The target is a putative zinc finger/helix-turn-helix protein of the YgiT family from Avibacterium: MERNLFEELKQGLEQMQAHLEGKTTLKTIERELPAEMGEISANEVKSIREKLNLSQSVFAKKLRMSVRTYQGWEQGKTTPNKQATLLLKMIERSPQTFEEIASL

The starting design is a 71-residue minibinder: SEEFIRMTLILANSYLSDILSTNDKEELKEFLPMFKFLLKILEKVVDKEEEKRFAKDALKLVDRYEKKFLN

Predicted complex (target, then binder):
């Protein structure tokens, strides 16, 4: 059976609501990430941005992250975490869709 | 595309799981902005009005959560 991802999100938000209201305590919840969650190199991060024809500052702002954090990724000083890696790989697969969404 | 929506949902669920598993304000400062960003993407890319409304309501909840736990 394929995961019902919307229902999972709804259930998690219900837990967030309950915690906000003081009705529950935090608990560990594990979610599987896609198999393609390998590491992403600094050169790959840079390539994704350059294909979109965006400056580091603009790209970081569209991703809702600090420019300094983003620059560290491109310089190889730090590595994106598992979630940021997936986001960057999603953008690599669908740059046009990302540009439309990032205009938010 | 359906695959983009699926990946957005997988990522949103992963961030939400991490948010609900931590009391660390520094982790929350990292996770909450990205979760909100993913919900805004979801609102734009889903087709059904009820799904768009769900994403909008979720954003309001996350804003309240952020205010309570990050001040």
């Amino acid at each position: 059976m394929e995961r019902n991802l919307f229902e999972e999100l709804k259930q998690g938000l219900e837990q967030m609501q309950a915690h906000l209201e003081g009705k529950t305590t935090l608990k560990t919840i594990e979610r599987e990430l896609p198999a393609e969650m390998g590491e992403i190199s600094a050169n790959e991060v840079k390539s994704i941005r350059e294909k979109l024809n965006l400056s580091q500052s603009v790209f970081a702002k569209k991703l809702r992250m600090s420019v300094r954090t983003y620059q560290g990724w491109e310089q190889g000083k730090t590595t994106p975490n598992k979630q940021a890696t997936l986001l960057l790989k999603m953008i690599e697969r669908s740059p046009q869709t990302f540009e439309e969404i990032a205009s938010l | 595309s359906e695959e983009f929506i699926r990946m957005t949902l997988i990522l949103a669920n992963s961030y939400l799981s991490d948010i609900l598993s931590t009391n660390d304000k520094e982790e929350l400062k990292e996770f909450l902005p990205m979760f909100k960003f993913l919900l805004k993407i979801l609102e734009k890319v889903v087709d059904k009005e009820e799904e768009k409304r769900f994403a909008k309501d979720a954003l309001k909840l996350v804003d309240r959560y952020e205010k309570k736990f990050l001040n």

The site has two main parts. The target's N-terminal helical stretch offers Leu5, Phe6, Leu9, Leu13, Met16 and Leu20 to the binder's three helices, then runs into a loop beside binder helix 1. A C-terminal surface, including target Gln83, Leu87, Met90 and Ile101, meets binder helices 1 and 2. All structures and outcomes here are computed predictions, and none comes from an experiment. Each variant is built on the current lead, the best design so far.

The first variant puts glutamate in place of Phe4 in helix 1, and predicted binding hardly changes. The ring lies against target Met90 and Thr97, whereas glutamate meets Ser94, so that aromatic packing seems dispensable in the starting design.

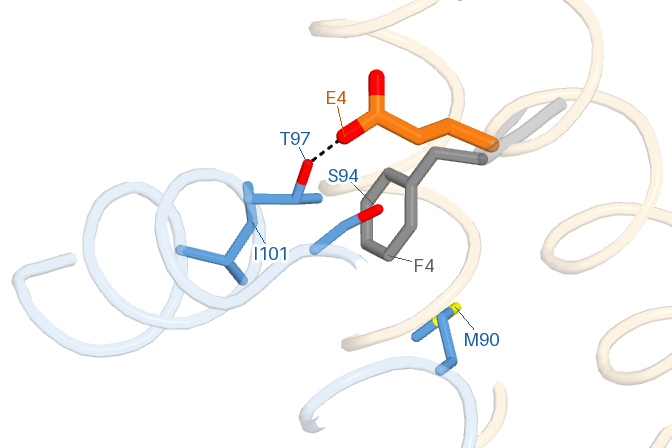
Glutamate in place of Phe4, with the old side chain gray, the new one orange, and target Met90, Ser94, Thr97 and Ile101 blue. Each close-up shows one of several predicted models, with close polar atoms joined by dashes; only those that persist from model to model count as bonds in the text.

Valine in place of Leu61, in helix 3, is predicted to be neutral. The shorter side chain keeps target Met16 but no longer reaches Leu13 or Gln17. The starting design remains the current lead.

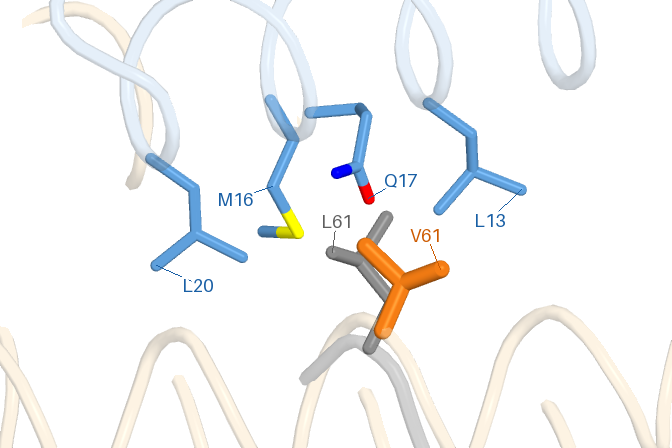
Valine in place of Leu61, with target Leu13, Met16 and Gln17.

Valine in place of Ile19, in helix 1, is expected to help and is carried forward. Either residue only grazes target Met16, and valine also brushes Leu26. Binder Phe35 gains contact with target Met16, hinting at repacking, but the contacts offer no clear explanation.

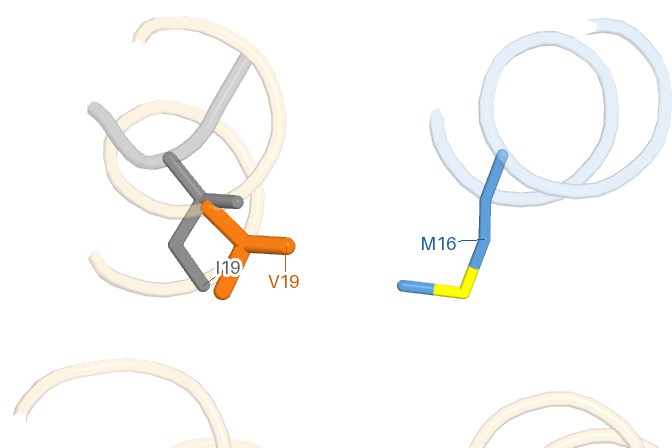
Valine in place of Ile19, beside target Met16.

Arginine in place of Phe4, isoleucine in place of Leu9 and leucine in place of Ile10 make a poorer predicted binder. Within helix 1, position 4 loses target Met90, while the other two keep their partners. Since glutamate gave up Met90 harmlessly, that loss alone is an unconvincing cause.

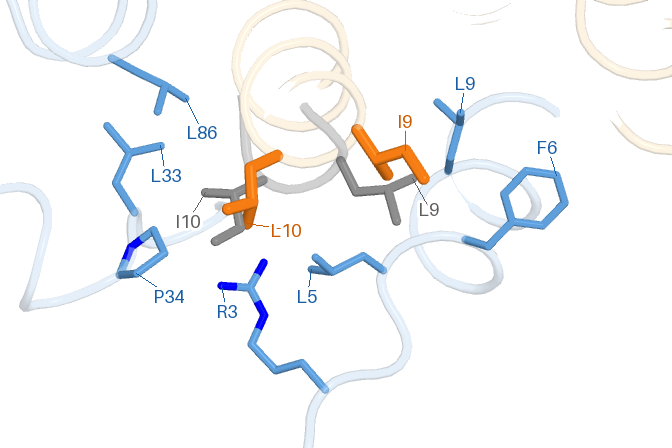
Leucine in place of Ile10 and isoleucine in place of Leu9, with target Leu5, Phe6 and Pro34.

With alanine in place of Ser17, isoleucine in place of Phe37 and aspartate in place of Glu51, one in each helix, the predicted effect is positive. Alanine gives up a hydrogen bond to the backbone of target Ile29. Isoleucine keeps target Ile101 and trades Phe98 and Ala102 for Glu100 and Leu104, while aspartate adds a salt bridge to target Arg3. Either the new packing or the charge pairing could be responsible, and all three swaps enter the current lead.

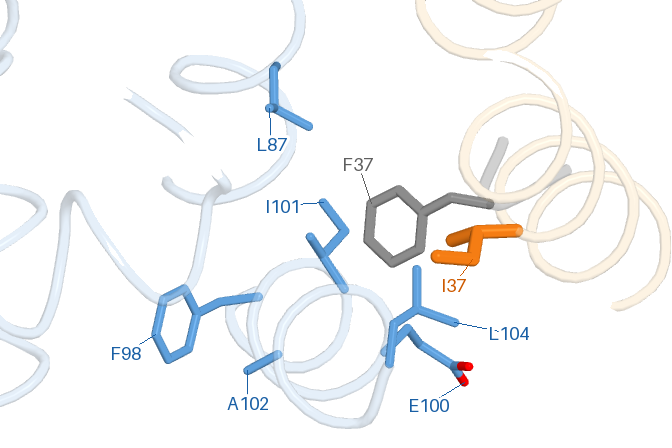
Isoleucine in place of Phe37, with target Phe98, Glu100, Ile101 and Leu104.

Asparagine in place of Ser14, in helix 1, is expected to hurt. Serine's hydrogen bond to target Gln83 disappears, as does that from binder Asp18, although binder Tyr15 forms one instead. The larger amide probably disturbs a closely fitted polar cluster.

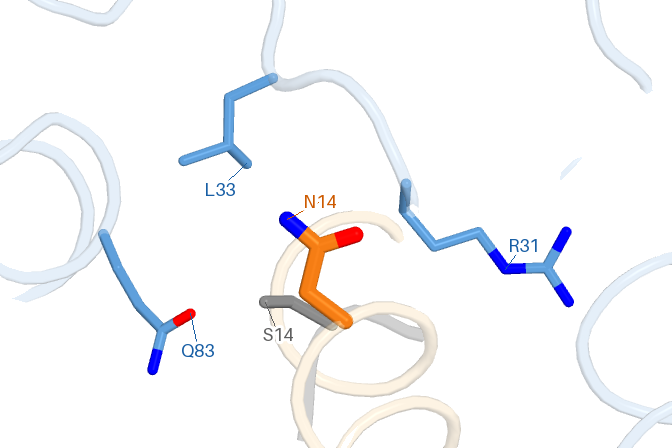
Asparagine in place of Ser14, with target Arg31, Leu33 and Gln83.

Asparagine in place of Arg6, early in helix 1, leaves the prediction about level. Contact with target Leu5 persists and the salt bridge to Glu36 goes, suggesting that this charge pair adds little. The current lead keeps arginine.

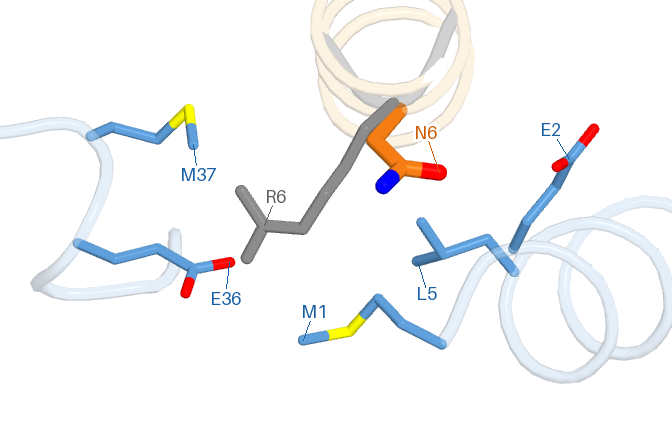
Asparagine in place of Arg6, with target Glu2, Leu5 and Glu36.

The next variant has aspartate in place of Leu16, methionine in place of Leu20 and lysine in place of Leu61, and it is a poorer predicted binder. Aspartate loses target Leu13, methionine loses target Gly12 and Leu26, and lysine only skims its predecessor's partners. Placing charges on this largely nonpolar face plausibly costs them hydration, though no swap is tested alone.

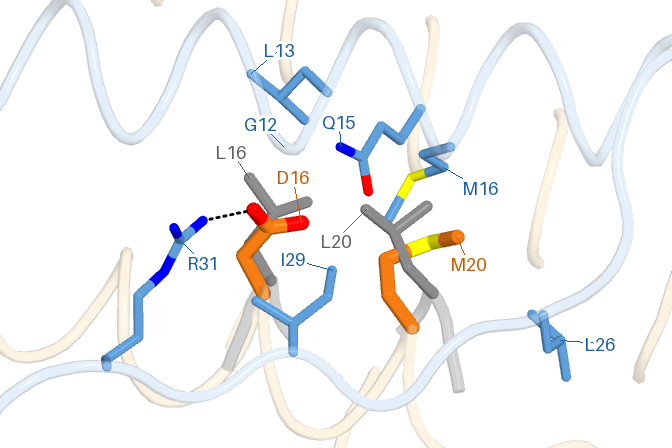
Methionine in place of Leu20 and aspartate in place of Leu16, with target Gly12, Leu13 and Met16.

Asparagine in place of Ile10, in helix 1, gives a better predicted binder, which becomes the current lead. It stays against target Leu5 and Pro34, lets go of Met37 and Leu86, and gains hydrogen bonding to Arg31, partly through backbone. An amide can both donate and accept hydrogen bonds, which likely suits this target loop. Elsewhere, binder Glu3 pairs with target Arg93.

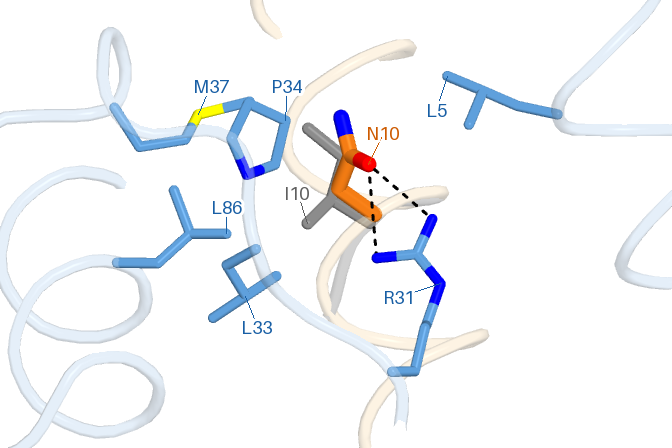
Asparagine in place of Ile10, with target Leu5, Arg31 and Pro34.

For leucine in place of Phe4, phenylalanine in place of Met34 and tryptophan in place of Tyr65, spread across the three helices, the predicted effect is negative. Leucine loses target Arg93 and Ser94, phenylalanine reaches target Arg64, and tryptophan adds a hydrogen bond to target His19. New contacts evidently guarantee no gain, and the cause remains unclear.

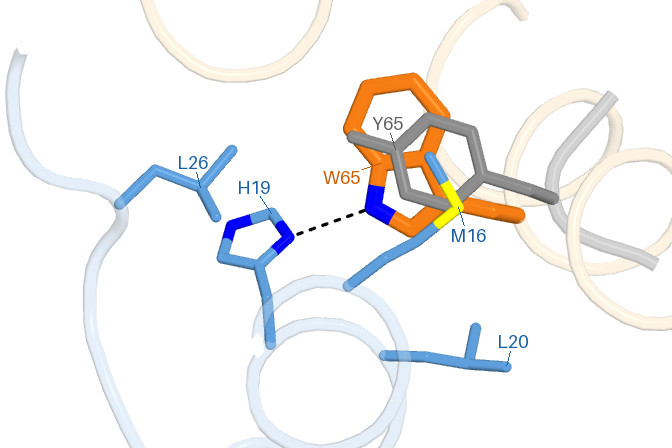
Tryptophan in place of Tyr65, with target Met16, His19 and Leu20.

Glutamate in place of Met7, histidine in place of Tyr15 and leucine in place of Phe69 are together expected to hurt greatly. In helix 1, methionine spans target Leu86, Lys89, Met90 and Arg93; glutamate forms a salt bridge with Arg93 but loses Leu86 and Lys89. Histidine still meets target Gln83, while leucine, at the end of helix 3, loses target Leu20 and scarcely reaches His19. Thinner packing on both parts of the site may explain the drop.

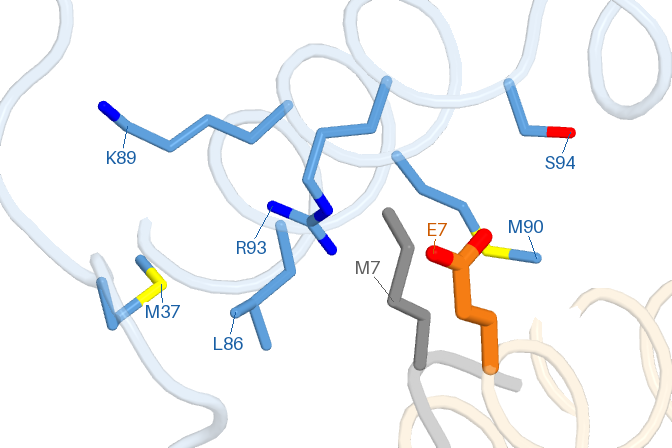
Glutamate in place of Met7, with target Leu86, Lys89, Met90 and Arg93.

Glutamate in place of Asp47 has no appreciable predicted effect and is not kept. In the loop between helices 2 and 3, neither acid makes lasting contact with the target.

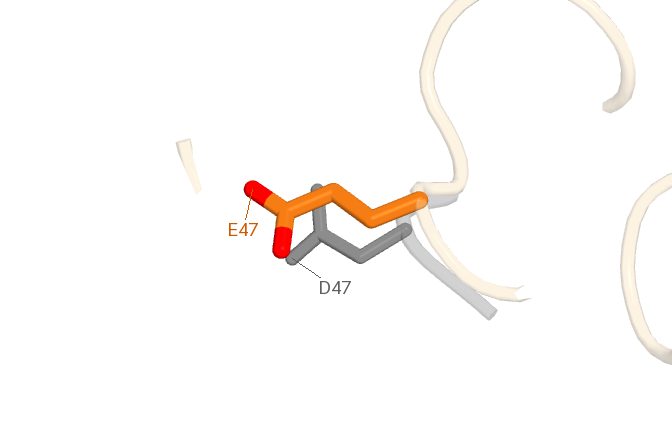
Glutamate in place of Asp47, with no target residue near enough to draw.

Phenylalanine in place of Arg6, alanine in place of Tyr15 and tryptophan in place of Ala17, all in helix 1, yield a much poorer predicted binder. Phenylalanine retains target Leu5, but alanine almost loses Gln83. Tryptophan spreads from target Ile29 onto Gly12, Gln15 and Arg31, and binder Met7 loses part of its packing. Crowding at position 17 and removal of the tyrosine ring are both plausible causes.

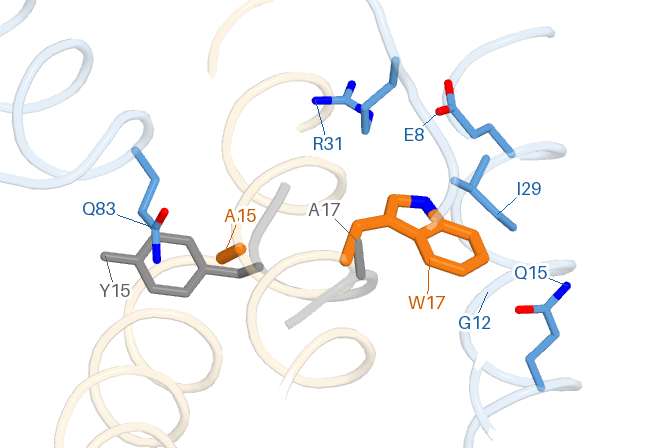
Tryptophan in place of Ala17 and alanine in place of Tyr15, with target Ile29, Arg31 and Gln83.

With serine in place of Glu30, in helix 2, predicted binding holds steady. Neither side chain consistently engages the target, and the current lead stands.

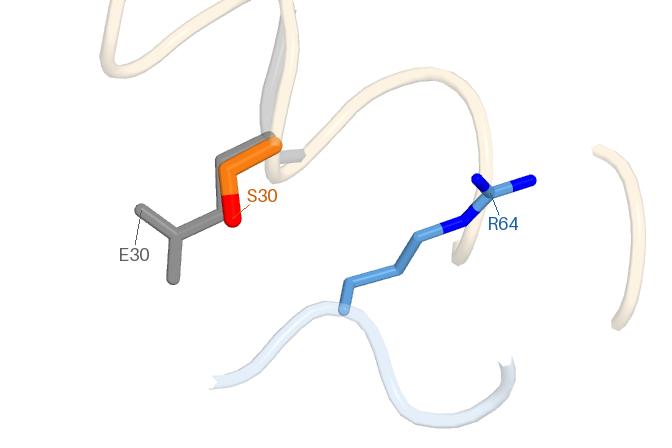
Serine in place of Glu30, with target Arg64.

Methionine in place of Leu38, also in helix 2, is expected neither to help nor to hurt. Both hydrophobic side chains rest on target Met90 and appear interchangeable there. Leucine stays.

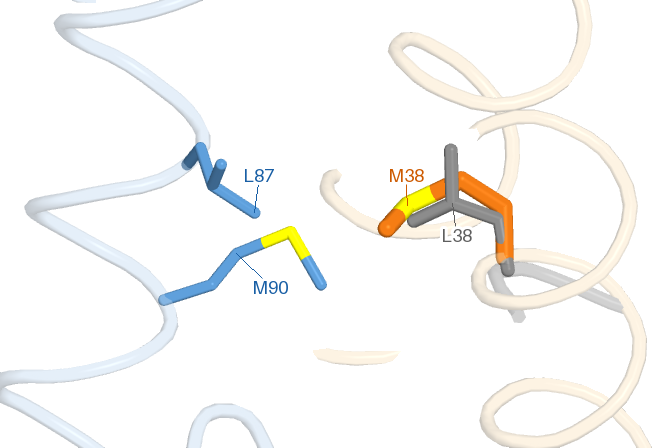
Methionine in place of Leu38, with target Leu87 and Met90.

Combining serine in place of Asn10, lysine in place of Leu16 and isoleucine in place of Val19 has a negative predicted effect. Serine, perhaps too short, loses the hydrogen bonding to target Arg31. Lysine bonds to the backbone of target Glu8 but leaves Leu13, and isoleucine, now against target Met16, reverses an earlier favorable swap. Any of these helix 1 changes could contribute.

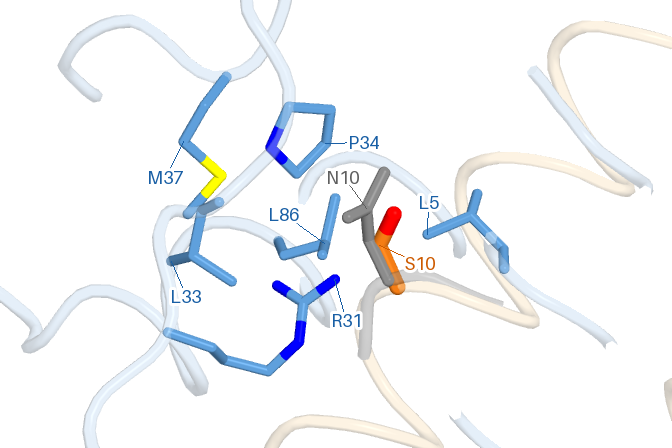
Serine in place of Asn10, with target Leu5, Arg31 and Pro34.

Valine in place of Lys44, in helix 2, makes a poorer predicted binder. A salt bridge to target Glu100 gives way to nonpolar contact with Ile101, and binder Ile37 and Ile41 also lose Glu100. The charge pair may help seat this helix against the target's C-terminal end.

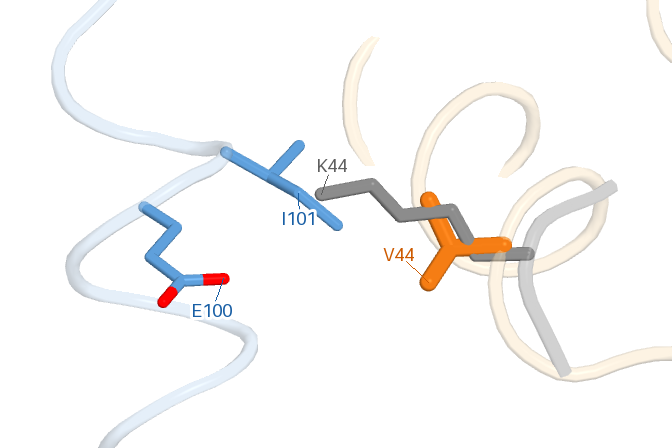
Valine in place of Lys44, with target Glu100 and Ile101.

With isoleucine in place of Leu9, glutamine in place of Tyr15 and phenylalanine in place of Ile37, the predicted effect is strongly negative. Isoleucine keeps target Leu5 and Phe6, glutamine adds a hydrogen bond to target Gln83, and phenylalanine shifts from target Glu100 toward Leu63 and Arg64. These contacts in helices 1 and 2 do not readily explain so large a fall.

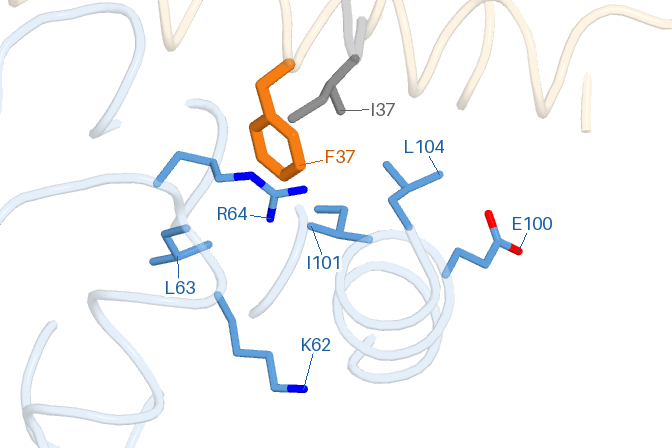
Phenylalanine in place of Ile37, with target Leu63, Arg64, Glu100 and Ile101.

Arginine in place of Lys40, in helix 2, makes essentially no predicted difference and is not adopted. Both carry a positive charge and only brush target Glu100, with arginine also grazing Leu104.

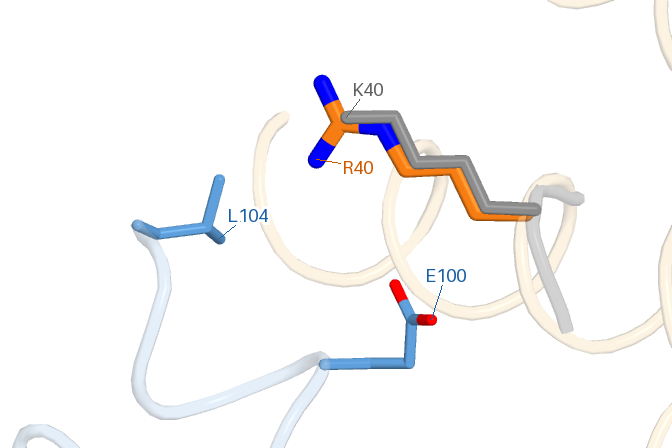
Arginine in place of Lys40, with target Glu100 and Leu104.

The best design overall, a far better predicted binder than the start, carries Asn10, Ala17, Val19, Ile37 and Asp51: SEEFIRMTLNLANSYLADVLSTNDKEELKEFLPMFKILLKILEKVVDKEEDKRFAKDALKLVDRYEKKFLN

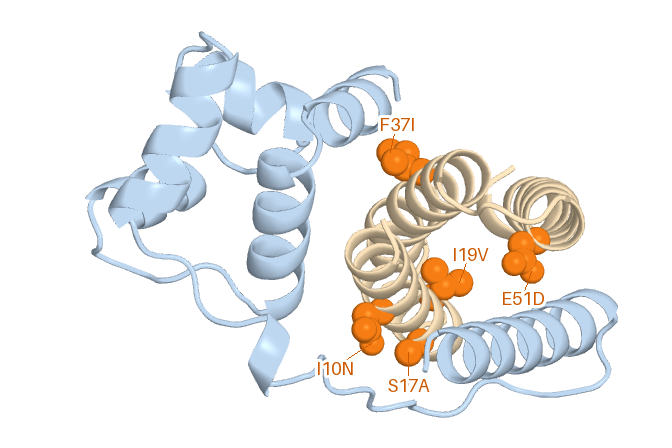
The final complex, with the target pale blue, the binder pale orange and side chains that differ from the start as orange spheres.

Against this target, the predictions favor broad hydrophobic packing with a few well-placed polar groups. Binder Leu9, Leu16, Leu20, Phe35, Phe54, Tyr65 and Phe69 cover the target's N-terminal helical face, while binder Met7, Leu11 and Ile37 cover its C-terminal surface. Single swaps give the clearest guidance: asparagine at binder position 10 for target Arg31, a small hydroxyl at 14 for target Gln83, valine at 19, and lysine at 44 for target Glu100. Support for binder Ala17, Ile37 and Asp51 comes only from combined swaps. The same holds for binder Tyr15, although every variant with a large predicted loss replaces it.

With that same caution, the predictions disfavor charges at binder positions 7 and 16, a bulky ring at 17 and phenylalanine at 37. They offer little reward for the swaps tried at peripheral positions 30, 40 and 47.